User: How does this starting minibinder sit on the protein component of bacterial ribonuclease P?
Target: MLASKYRLKKRMNFARCEIDGRLIQSRSFGVEIYDRKDKDNSRFGFIISTRISKKAVVRNKIKRTISDYIRININMIKNGLDVVFLIKPAILKLNKEQIENEIYEIIIKNLQK
Starting design: DFPVDDYDVDGDDPNDIEFYALLYMIMYIFEYYEDGDLDSGRKLMKQYLRLARKNGYDDMIKAAKRKVKEKQ

Modelled complex:
């Protein structure tokens, strides 16, 4: 689980990621990345449509899988990024390792120091 | 029409449903364009613009149009 200082909050910050960021497509999610160009912690947001699952326990498990992997790897990620994960239905067909592999590729190609 | 669901977002007010629907719509619009399905992409873009104009999200509209141009 990510500490609060790494969590992206407020609609205006999500909007800025949409307006000024770039979108990376993956099987399990779309990822919007905005470079704030500062030295503060990167922040991570998660948006999950209830169409993916009506069960809060399922949606929370998805968030934990992604956020825990980011937490473990936070030291290899740049500072100053706002990052939004928009979850796709295909994530339900993947196990934890497959989801983590997708996040790893995003980190290496887009977020790495 | 693109269905407007509820969204699970950390710490945000759930009555922002239309805003989060717009974020999902633009993600799917770009996915259609990347897959070469321009007809579906353009159809969803029309829905996006109607909803975004209804809500006054002019900066998001400008960004969406610019980014679609960049993918062509």

Reply: The 72-residue binder lays its acidic opening loop along the target's Ile47 to Arg51 stretch, forming backbone hydrogen bonds there and salt bridges with Arg51, Arg59 and Lys63. Its first helix sets Phe19 against the target's Arg11, Phe14 and Ala15, while Tyr24 and Met27 reach the target's strands around Leu86. Its third helix rests near the target's Glu18 and Ile19. All structures and binding effects here are computed, not measured, and may be mistaken.

User: What happens with the mutation of aspartate 16 to tyrosine?

Reply: The variant is far less likely to bind, by the model. Asp16, in the loop before the binder's first helix, forms a salt bridge with the target's Arg11. Tyrosine is bulky and uncharged, so losing that pairing is a plausible cause. The variant cannot be placed reliably on the target, however, so its contacts are unknown.

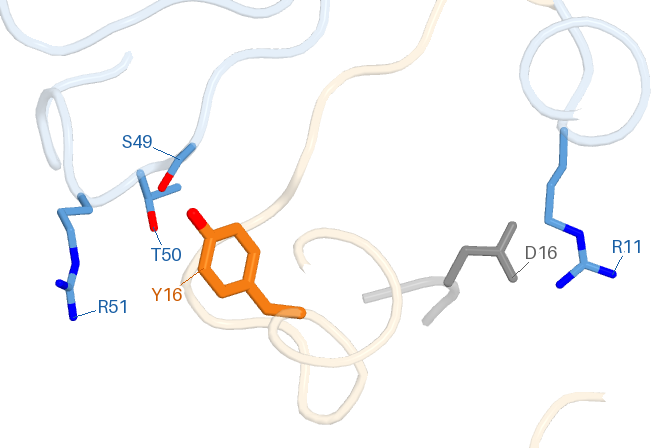
Aspartate 16 to tyrosine, overlaid on the earlier pose, with the old side chain gray, the new one orange and the target's Arg11, Ser49, Thr50 and Arg51 blue. In every panel, a dashed line is a polar contact in that particular model; the description keeps to bonds found in a majority of the models.

User: And phenylalanine 19 to lysine, in the first helix?

Reply: The model makes binding much less likely. Of the phenylalanine's target partners, Arg11, Phe14 and Ala15, lysine keeps only Ala15. The hydrogen bond from the binder's Tyr57 to Arg11 also disappears. A flexible, positive side chain probably replaces the ring poorly, especially beside an arginine.

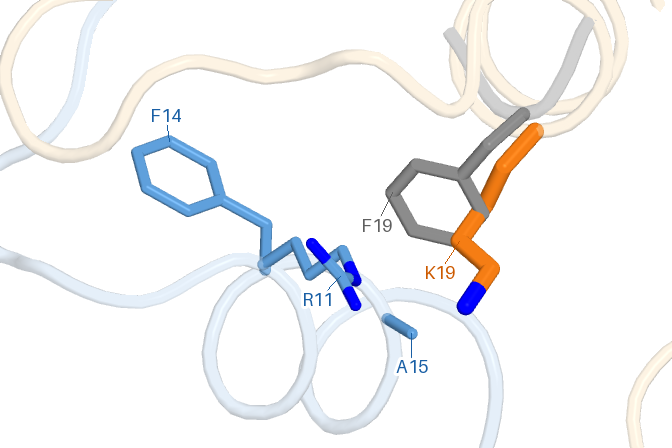
Phenylalanine 19 to lysine, with the target's Arg11, Phe14 and Ala15.

User: What about tyrosine 7 to glutamate, in the opening loop?

Reply: This variant is less likely to bind, by the model. Tyr7 lies against the target's Ile47 and Ser49, whereas glutamate only grazes Lys63 in a shifted pose. The binder's Asp5 also loses its salt bridge to Arg51. The ring seems to seat the loop in a way that extra negative charge cannot.

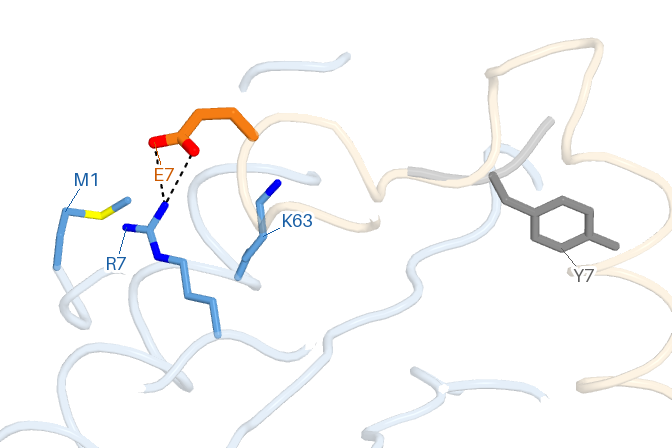
Tyrosine 7 to glutamate, with the old binder overlaid on the new pose, near the target's Met1, Arg7 and Lys63.

User: How does proline 3 to glutamine fare?

Reply: The predicted chance of binding stays about the same. Both residues lean on the target's Arg51, and glutamine adds a hydrogen bond to it. So near the binder's tip, that bond may be worth little more than the bonds to water it replaces. The working design is still the starting one.

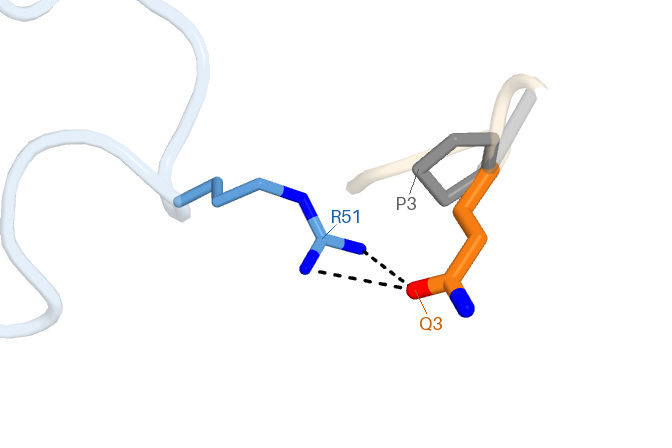
Proline 3 to glutamine, beside the target's Arg51.

User: What does methionine 27 to leucine do in the first helix?

Reply: It leaves the design far less likely to bind, by the model. Met27 reaches the target's Leu23, Gly30, Leu86 and Lys88, and makes a backbone hydrogen bond with Gln25. Leucine merely brushes Leu86, and the binder's Asp10 loses its salt bridge to Lys63. Although also hydrophobic, leucine is shorter and branched, so it probably cannot follow the same path across the strands.

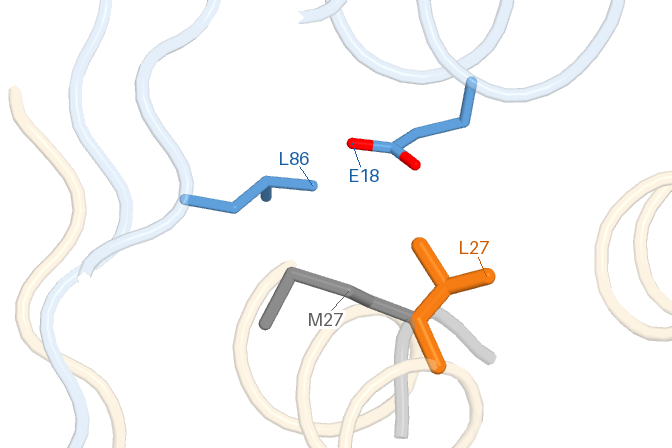
Methionine 27 to leucine, with the old binder overlaid on the new pose, near the target's Glu18 and Leu86.

User: And methionine 27 to aspartate?

Reply: Binding again becomes far less likely in the model. Aspartate keeps the backbone bond with the target's Gln25, adds another hydrogen bond to it and touches Leu86, but gives up Leu23, Gly30 and Lys88. Together, the two variants suggest that this site needs methionine's long, flexible, nonpolar reach. Met27 stays.

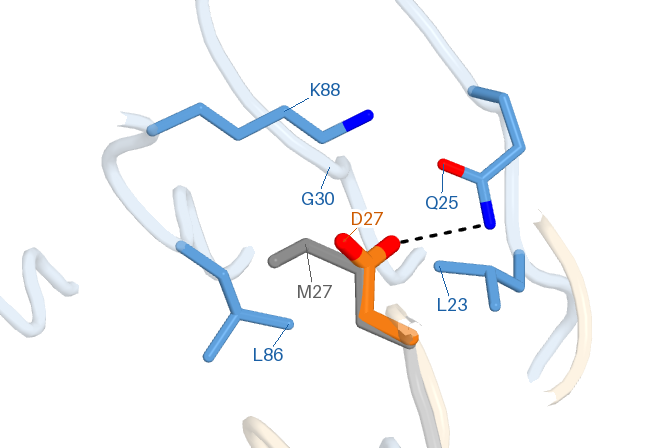
Methionine 27 to aspartate, with the target's Leu23, Gln25, Gly30, Leu86 and Lys88.

User: What about glutamate 31 to methionine, a turn further along?

Reply: By the model, it is about as likely to bind as the working design. The binder's salt bridge with the target's Lys88 gives way to glancing contact with Gln25 and Lys88. That charge pair appears dispensable, perhaps because water competes for it.

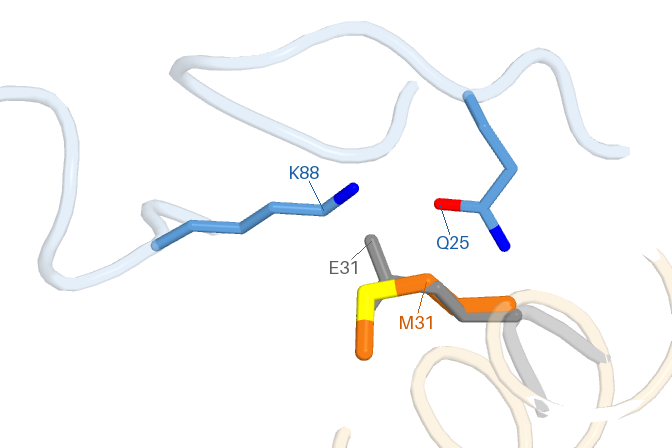
Glutamate 31 to methionine, with the target's Gln25 and Lys88.

User: How about the binder's leucine 23 to valine?

Reply: The model sees no real change in the likelihood of binding. Valine keeps the contact with the target's Glu18 and adds Leu86, while the binder's Gly11 gains a backbone bond with Lys10. Meanwhile, the binder's Tyr24 loses Leu86, Ile26 loses Glu18 and Asp59 loses Ile19. The gains and losses may cancel, and the mutation is not kept.

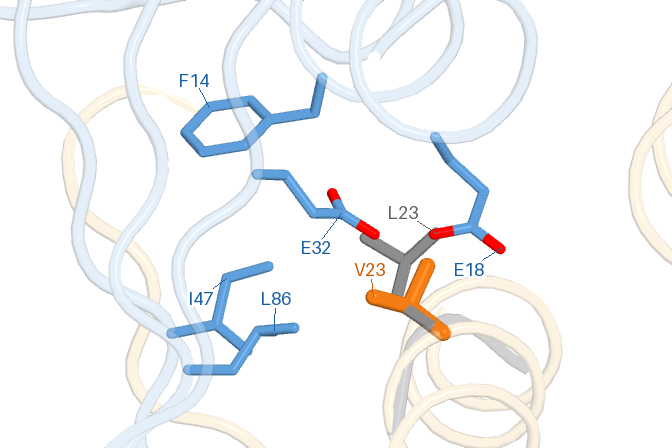
Leucine 23 to valine, with the target's Phe14, Glu18, Glu32, Ile47 and Leu86.

User: What comes of phenylalanine 19 to tyrosine?

Reply: The design becomes less likely to bind, by the model, though the drop is smaller than with lysine. Tyrosine still touches the target's Arg11 and Ala15 and hydrogen-bonds to the backbone of Ala15, but it loses Phe14. Both replacements give up that aromatic neighbor, which suggests that a wholly nonpolar ring fits best here.

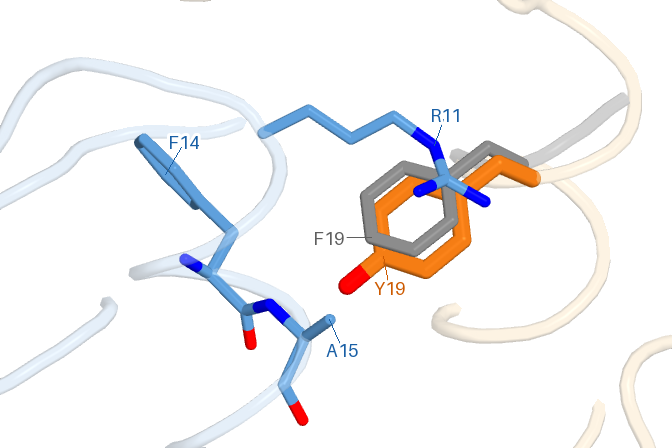
Phenylalanine 19 to tyrosine, with the target's Arg11, Phe14 and Ala15.

User: In the third helix, what does arginine 66 to histidine do?

Reply: It leaves the modelled odds of binding essentially unchanged. Arg66 hydrogen-bonds to the backbone of the target's Ile19, while the shorter histidine makes no lasting contact. That bond apparently contributes little.

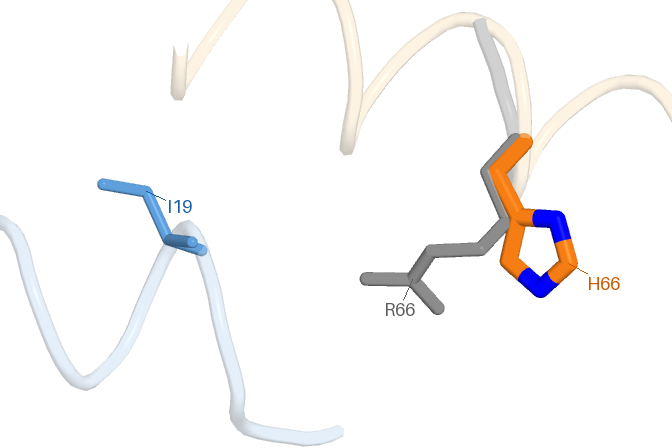
Arginine 66 to histidine, near the target's Ile19.

User: And aspartate 59 to asparagine, in the same helix?

Reply: This variant is neither more nor less likely to bind, by the model. Both side chains rest against the target's Ile19. They are similar in shape, and a nonpolar partner offers no charge to pair with, which may explain the tolerance.

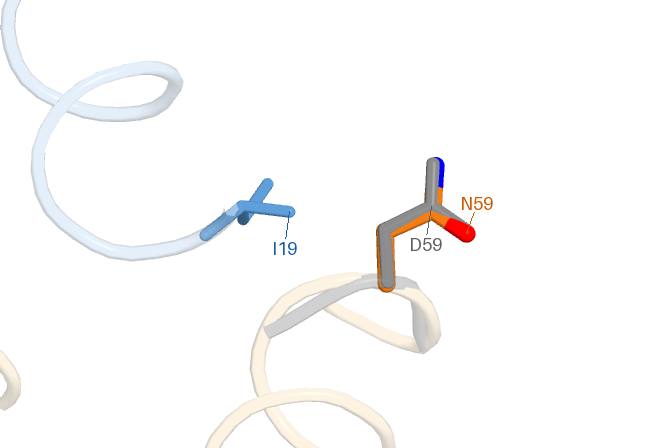
Aspartate 59 to asparagine, beside the target's Ile19.

User: What about alanine 63 to serine?

Reply: Predicted binding is about level. Serine keeps alanine's contact with the target's Ile19 and adds a hydrogen bond to its backbone. Elsewhere, the binder's Asp10 trades its Lys63 salt bridge for contact with Arg7. This face of the third helix seems permissive, and the working design remains the starting sequence.

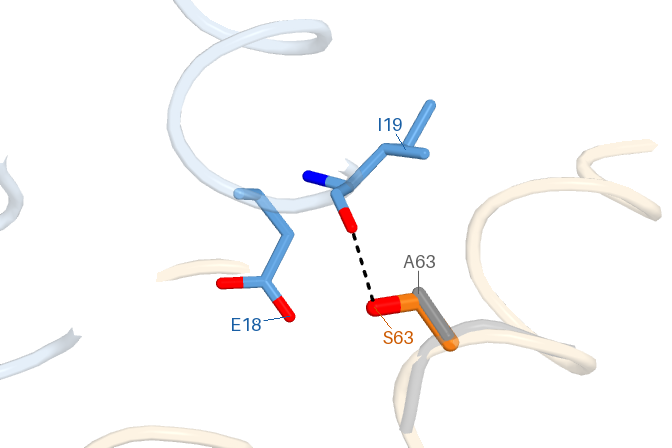
Alanine 63 to serine, with the target's Glu18 and Ile19.

User: Back in the opening loop, how does glycine 11 to serine fare?

Reply: It is more likely to bind, by the model. Gly11 only skims the target's Lys9, whereas serine settles against Phe14. The binder's Asp10 switches its salt bridge from Lys63 to Lys9, and Asp12 gains a backbone hydrogen bond with Lys9. Serine is less flexible than glycine and may steady the loop in this arrangement. Ser11 joins the working design.

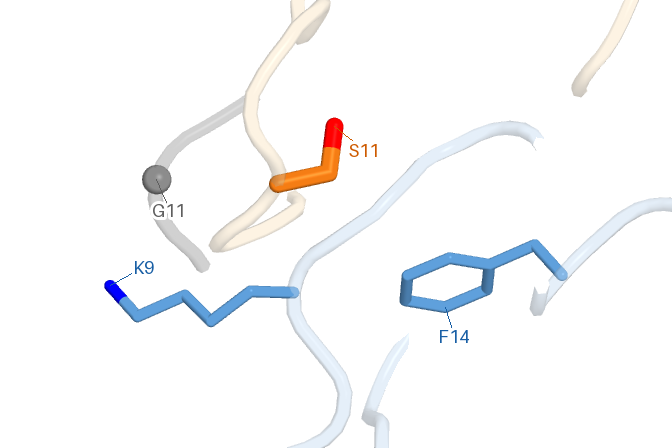
Glycine 11 to serine, with the target's Lys9 and Phe14.

User: What does isoleucine 26 to histidine do to that design?

Reply: The model rates it more likely to bind than the working design. From the first helix, histidine keeps isoleucine's contact with the target's Glu18 and adds a hydrogen bond to Glu32. The binder also gains a salt bridge from Asp13 to Arg11 and a hydrogen bond from Tyr48 to Glu18, although its Met27 and Phe30 lose the target's Leu23. A ring that can donate hydrogen bonds probably suits these glutamates better than a hydrocarbon does. His26 is carried forward with Ser11.

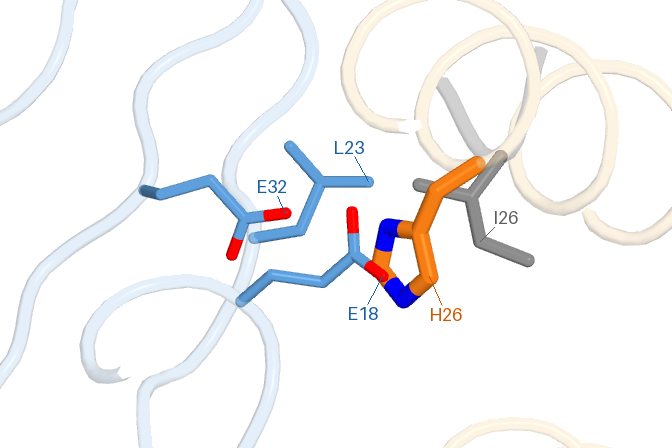
Isoleucine 26 to histidine, with the target's Glu18, Leu23 and Glu32.

User: And aspartate 6 to serine, in the opening loop?

Reply: The chance of binding hardly moves in the model. The backbone hydrogen bonds with the target's Thr50 persist, and serine makes a further hydrogen bond where aspartate simply rests against it. The main chain seems to do the work here. Asp6 stays.

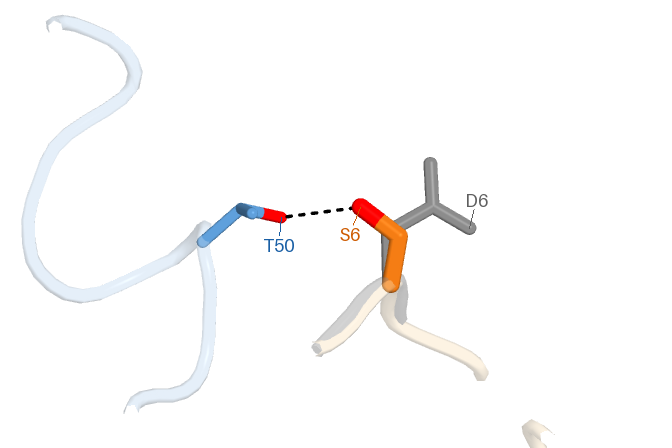
Aspartate 6 to serine, beside the target's Thr50.

User: What about glycine 41 to alanine, in the second helix?

Reply: By the model, it is about as likely to bind as before. Neither residue holds a contact with the target. Alanine generally favors helices more than glycine does, but no benefit shows here, and the mutation is not kept.

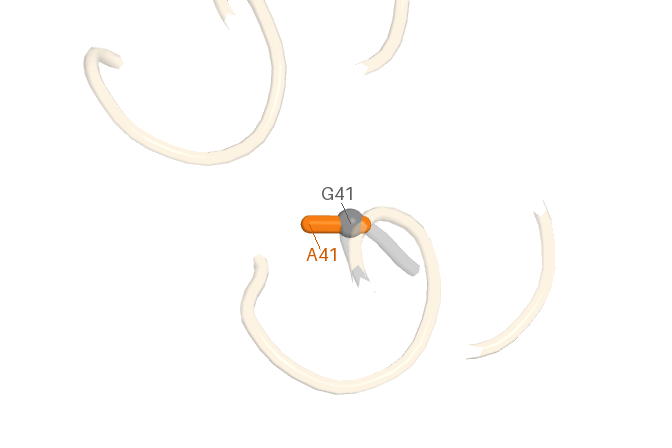
Glycine 41 to alanine, with no target residue close enough to draw.

User: Which design comes out best overall?

Reply: The one combining glycine 11 to serine with isoleucine 26 to histidine. It is far more likely to bind than the starting design, by the model, and its interface is predicted with confidence.
Final design: DFPVDDYDVDSDDPNDIEFYALLYMHMYIFEYYEDGDLDSGRKLMKQYLRLARKNGYDDMIKAAKRKVKEKQ

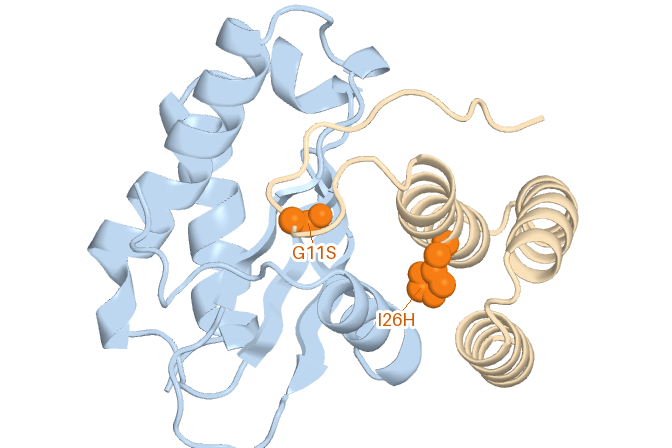
The final complex, with the target pale blue, the binder pale orange and the side chains that differ from the start as orange spheres.

User: So what does this target want from a binder?

Reply: The predictions favor well-fitted nonpolar anchors flanked by matching polar groups. The binder's anchors are Tyr7 against the target's Ile47 and Ser49, Phe19 against Phe14, and Met27 across Gly30, Leu86 and Lys88. Tyr24 also makes extensive contact, though no variant tests it.

Around these, the model favors the binder's Asp16 facing the target's Arg11, a small serine at position 11 beside Phe14, and histidine at position 26 near Glu18 and Glu32. Binder positions 3, 6, 23, 31, 41, 59, 63 and 66 tolerate the replacements tried, without predicted gain.

The predictions argue against charged residues at the anchors, a bulky neutral residue at position 16, and even the seemingly mild swaps to tyrosine at 19 or leucine at 27. An added hydrogen bond does not appear to make up for an anchor's lost fit.